How does a binder grip a surface where charged and nonpolar groups lie side by side? The target, a DUF371 domain-containing protein from Salarchaeum, poses that problem across a stretch of strands and loops that mixes acids and arginines with valines, alanines and prolines. The binder is a nanobody of 119 residues.

Target sequence: MEEVVHARGHENVSAEHASTFEVTTDDYLTPAGDCILAIDADRAPSDFSREFVDACQDTDSTITVVLETPDERVTITGSGHPDLAFENQRGHVGRTSTYVDDRTIMVDADAAAADLPRDFVTSLADGAPLTMALRVE

Starting nanobody: QVQLQESGGGLVQSGGSLRLSCAASRNISIFHYMGWYRQAPGNQRELVASISIKGYTYYVDSVKGRFTISRDIAENTVYLQMNSLNPEDTAVYYCKGTEYSDGEFYDYWGKGTQVTVSS

All structures and outcomes here are computed, and none is confirmed by experiment. Residues are numbered sequentially along each chain, not by an antibody scheme. Each mutant makes one swap in the incumbent, the best design so far, and is compared with it.

## K54L in CDR2

Q: Does K54L make the binder less effective in the model?

A: No, it is predicted to bind about equally well. The binder's K54 lies against target H6 and D42 and forms a salt bridge with D42. Leucine touches both but cannot pair charges, so the bridge seems dispensable. The starting design remains the incumbent.

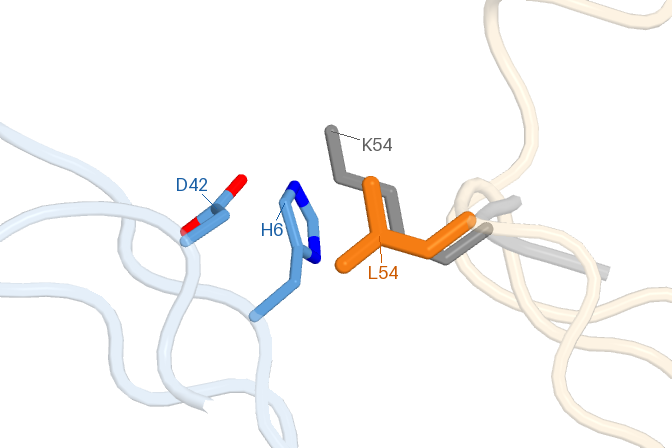
K54L beside target H6 and D42, with the old side chain gray, the new one orange and target residues blue. Here and below, any dashes link polar atoms that lie close in one sampled model; the text counts only contacts that most of the models share.

## Y56F in CDR2

Q: Does Y56F affect predicted binding?

A: It doesn't appear to. The binder's Y56 rests against target R8, and phenylalanine keeps that contact while also touching A7 and P129. The hydroxyl seems unnecessary, but the extra contacts bring no clear gain, so tyrosine stays.

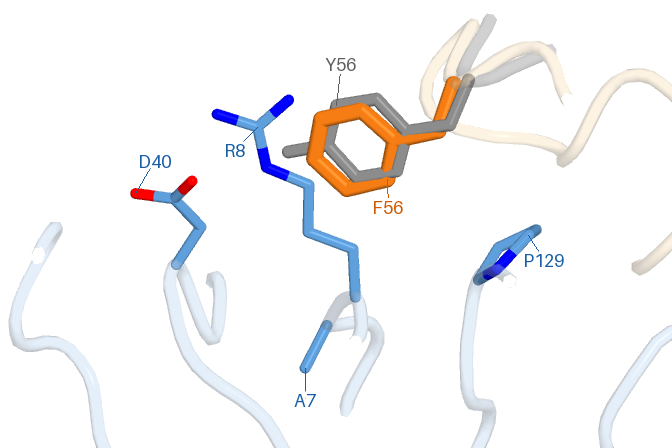
Y56F with target A7, R8, D40 and P129.

## D107N in CDR3

Q: How does D107N compare with the incumbent in predicted affinity?

A: It matches it closely. The binder's D107 forms a salt bridge with target R73 but also sits near the like charge of target E68. Asparagine makes no lasting contact, and binder F105 loses touch with target A133. Losing an attraction and a repulsion together may roughly cancel out. The swap is not kept.

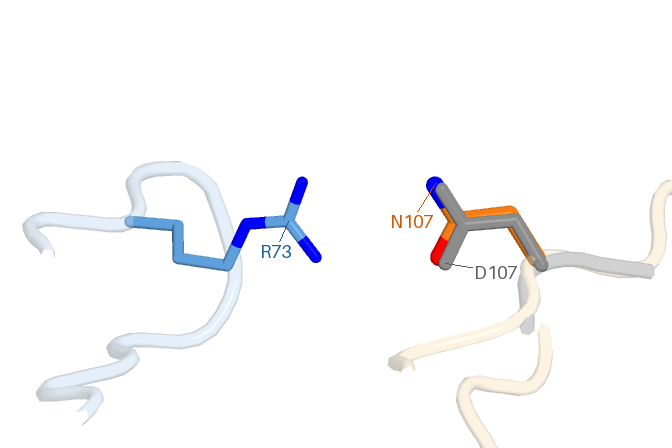
D107N with target R73.

## Y33F in CDR1

Q: Rank Y33F against the incumbent: which is predicted to bind more strongly?

A: The mutant appears stronger. The binder's Y33 packs against target E68, T69, P70, P129 and T131, with hydrogen bonds to the T131 side chain and the backbone of E68, P129 and T131. Phenylalanine gives up those bonds, keeps the packing and adds target L130, while binder L47 gains contact with target P70.

The ring may settle better between the prolines without a hydroxyl to accommodate. A hydrogen bond at an interface need not repay the cost of stripping water from its partners. Y33F becomes the incumbent.

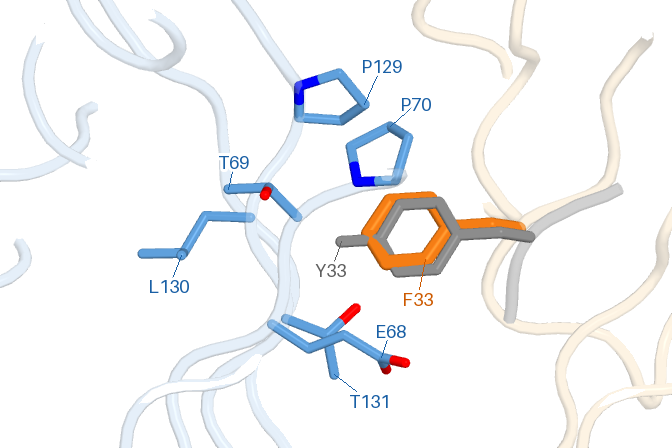
Y33F among target E68, T69, P70, P129, L130 and T131.

## Y56N in CDR2

Q: Does Y56N retain, exceed or fall short of the incumbent's modelled binding?

A: It falls far short. Where the binder's tyrosine leans on target R8, asparagine finds no stable partner. An aromatic face can lie along an arginine's chain and flat charged tip, and a small amide probably cannot replace it. The incumbent stands.

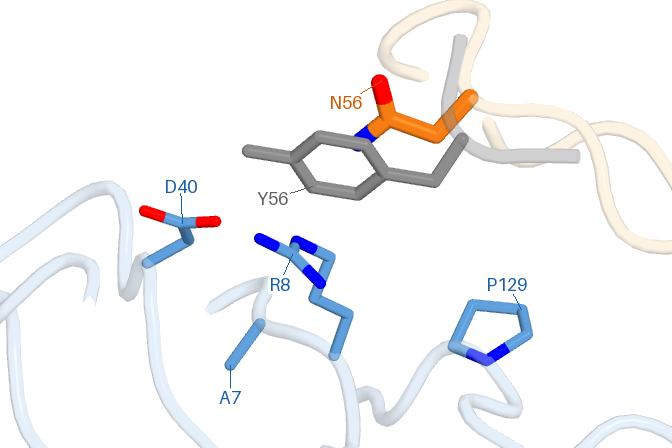
Y56N near target A7, R8, D40 and P129.

## Y56S in CDR2

Q: How does Y56S fare against the incumbent?

A: It fares far worse in the prediction. Serine loses the contact with target R8, and binder S52 comes away from target P129. A new hydrogen bond from binder K96 to the backbone of target P70 does not compensate. A hydroxyl without the ring seems to offer little here, and the swap is dropped.

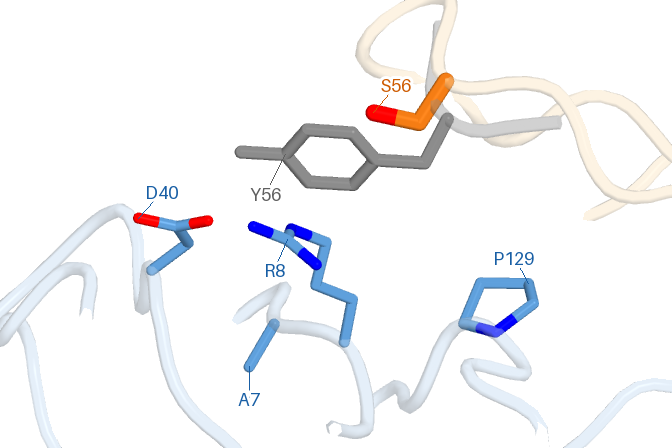
Y56S and target A7, R8, D40 and P129.

## F33T in CDR1

Q: Does F33T make the binder less effective in the model?

A: Yes, predicted binding is weaker. The binder's F33 spans target E68 to P70 and P129 to T131, whereas threonine only grazes T131. Binder H32 gains a hydrogen bond to target H6, but the short side chain probably leaves too much space unfilled. Phenylalanine stays.

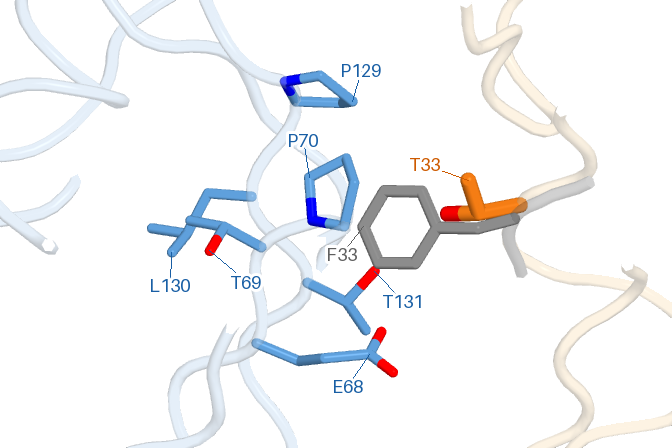
F33T among target E68, T69, P70, P129, L130 and T131.

## G103L in CDR3

Q: Does G103L affect predicted binding?

A: It seems to: binding weakens. The binder's G103 hydrogen-bonds through its backbone to target E2. Leucine keeps that bond and adds packing against target E2 and R135, while binder K96 gains a hydrogen bond to the target P70 backbone.

These contacts do not explain the decline. The loop may need glycine's flexibility, or a greasy side chain may suit its charged neighbours poorly. Glycine stays.

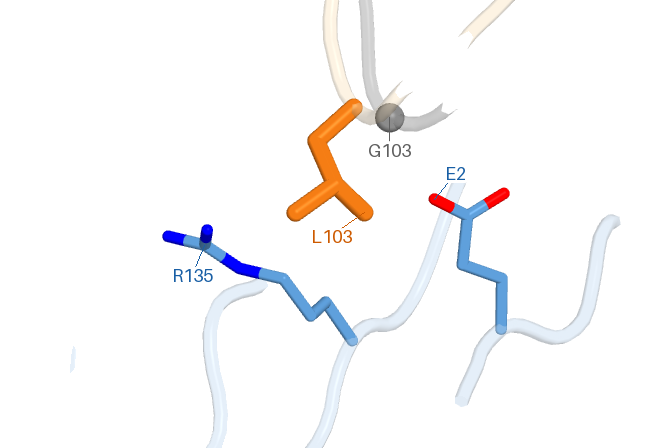
G103L beside target E2 and R135.

## D102S in CDR3

Q: How does D102S compare with the incumbent in predicted affinity?

A: The two are closely matched. The binder's aspartate only brushes target E2, and serine does the same. Removing an acid near another acid might seem helpful, but the contact is probably too marginal to matter. The incumbent is unchanged.

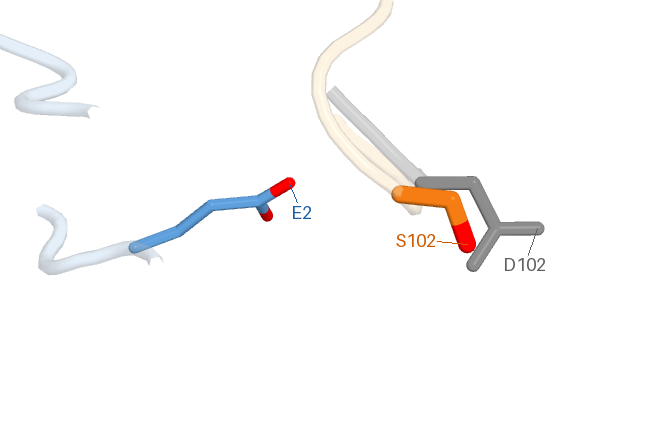
D102S near target E2.

## F105E in CDR3

Q: Rank F105E against the incumbent: which is predicted to bind more strongly?

A: The incumbent, by a wide margin. The binder's F105 covers target V66, E68, R73 and A133. Glutamate forms a salt bridge with R73, but loses V66 and A133 and presses its charge close to that of E68.

Binder D107 also loses its own bridge to R73, and binder Y100 leaves target V4, although binder Y37 gains a hydrogen bond to target D71. The mutant seems to trade broad nonpolar cover for repulsion and a salt bridge that merely replaces another. It is set aside.

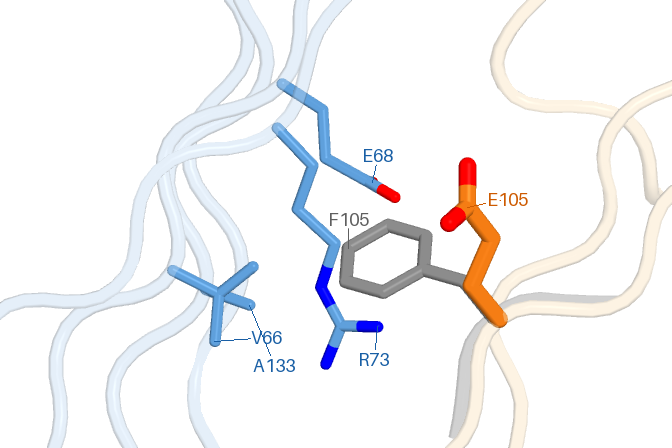
F105E with target V66, E68, R73 and A133.

## Y56D in CDR2

Q: Does Y56D retain, exceed or fall short of the incumbent's modelled binding?

A: It falls far short. Aspartate could in principle pair with target R8, but it loses the tyrosine's contact and holds on to nothing else. Binder S52 again parts from target P129. As with asparagine and serine, the missing ring is the likely cause, and an opposite charge is no substitute. The swap is discarded.

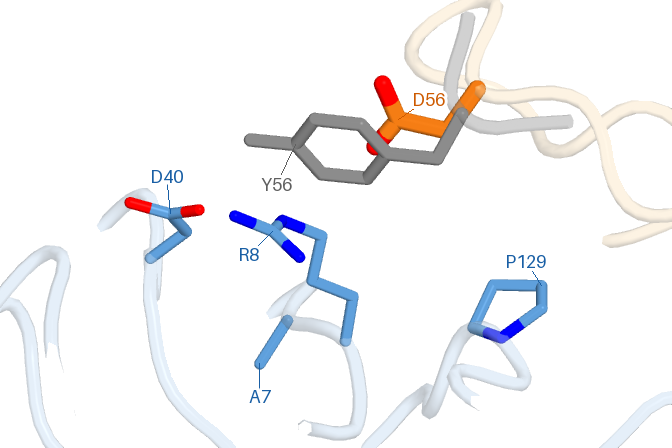
Y56D alongside target A7, R8, D40 and P129.

## D102Q in CDR3

Q: How does D102Q fare against the incumbent?

A: It fares about equally in the prediction. Like aspartate and serine, glutamine only skims target E2. Neither length nor charge seems to count for much at this peripheral binder position, so aspartate remains.

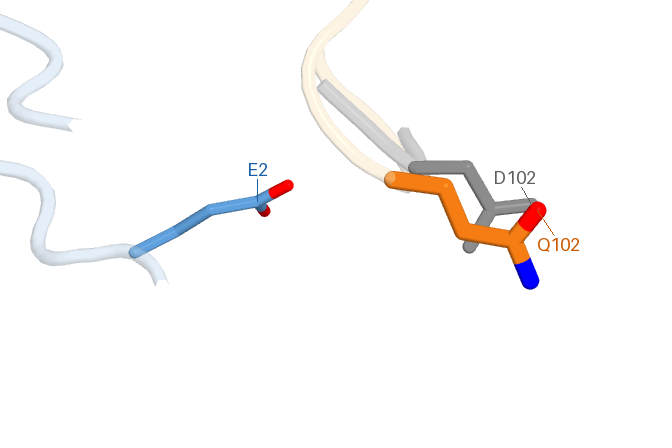
D102Q near target E2.

## Y56W in CDR2

Q: Does Y56W make the binder less effective in the model?

A: No, it is predicted to be more effective. Tryptophan keeps the tyrosine's contact with target R8 and extends to H6, A7 and D40. Its larger ring system probably covers more of this patch. That fits the other swaps here, since phenylalanine matches tyrosine and the small polar residues do far worse. Y56W joins Y33F in the incumbent.

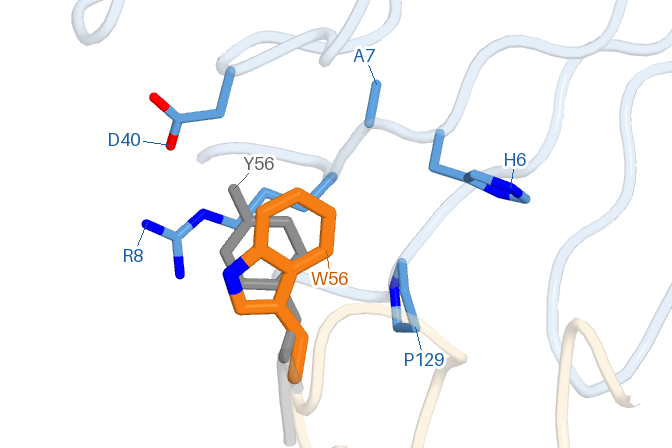
Y56W with target H6, A7, R8, D40 and P129.

## E99R in CDR3

Q: Does E99R affect predicted binding?

A: It doesn't appear to. Neither the binder's glutamate nor the arginine replacing it keeps in contact with the target. Even a charge reversal seems to matter little without a partner in reach. The swap is not carried forward.

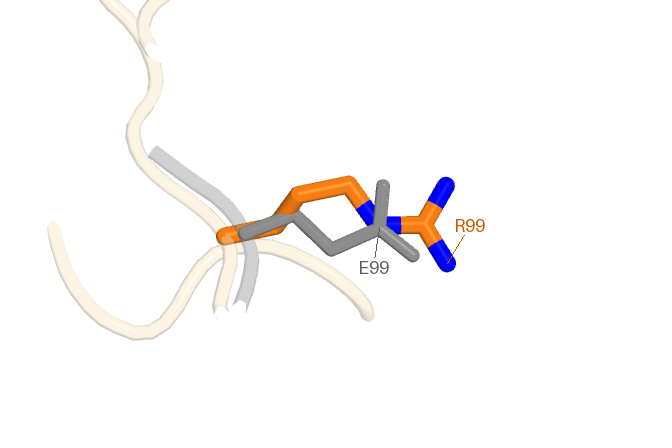
E99R, with no target residue close enough to be drawn.

## H32E in CDR1

Q: How does H32E compare with the incumbent in predicted affinity?

A: It outperforms it. The binder's H32 packs against target H6 and T131. Glutamate hydrogen-bonds to both and still rests on T131, while binder F105 gains contact with T131 too. A carboxylate is a good acceptor for histidine and threonine donors, which plausibly explains the gain. H32E is kept.

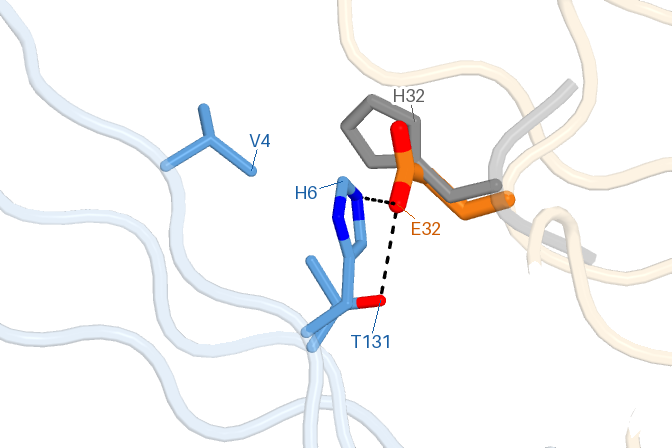
H32E with target V4, H6 and T131.

## What this target wants

The best design carries H32E, Y33F and Y56W. It is predicted to bind far better than the starting nanobody, and its interface is modelled with confidence.

Final nanobody: QVQLQESGGGLVQSGGSLRLSCAASRNISIFEFMGWYRQAPGNQRELVASISIKGWTYYVDSVKGRFTISRDIAENTVYLQMNSLNPEDTAVYYCKGTEYSDGEFYDYWGKGTQVTVSS

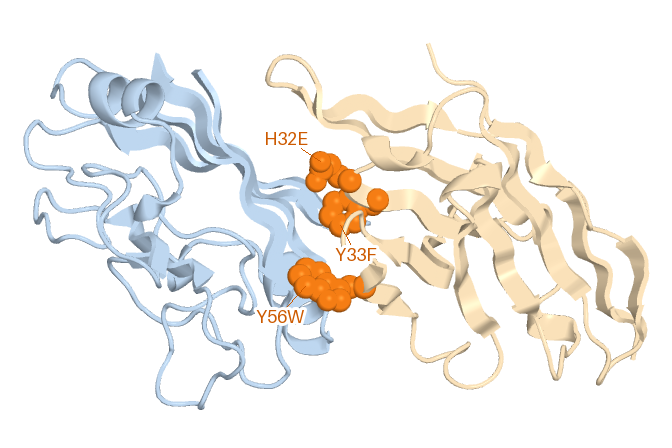
The whole final complex, with the target pale blue, the binder pale orange and the side chains that differ from the start as orange spheres.

The predictions favor an interface carried by aromatic rings at binder positions 33, 56 and 105. At 33 they favor phenylalanine, without a hydroxyl, between target P70 and P129. At 56 they favor a broad ring against target R8 and its neighbours, with tryptophan the best of those tried. At 105 they favor keeping phenylalanine over target V66, E68, R73 and A133.

Alongside the rings, they favor glutamate at binder position 32 to hydrogen-bond with target H6 and T131, and glycine over leucine at 103. Binder Y58, lying along target D126 to P129, and binder Y100, on target E2, V4 and A133, also contribute contacts but are untested. Binder positions 54, 99, 102 and 107 tolerate the swaps tried, including those that remove a salt bridge.

Above all, the predictions argue against replacing one of the three rings with a smaller polar or acidic side chain, even where a target arginine seems to invite a salt bridge.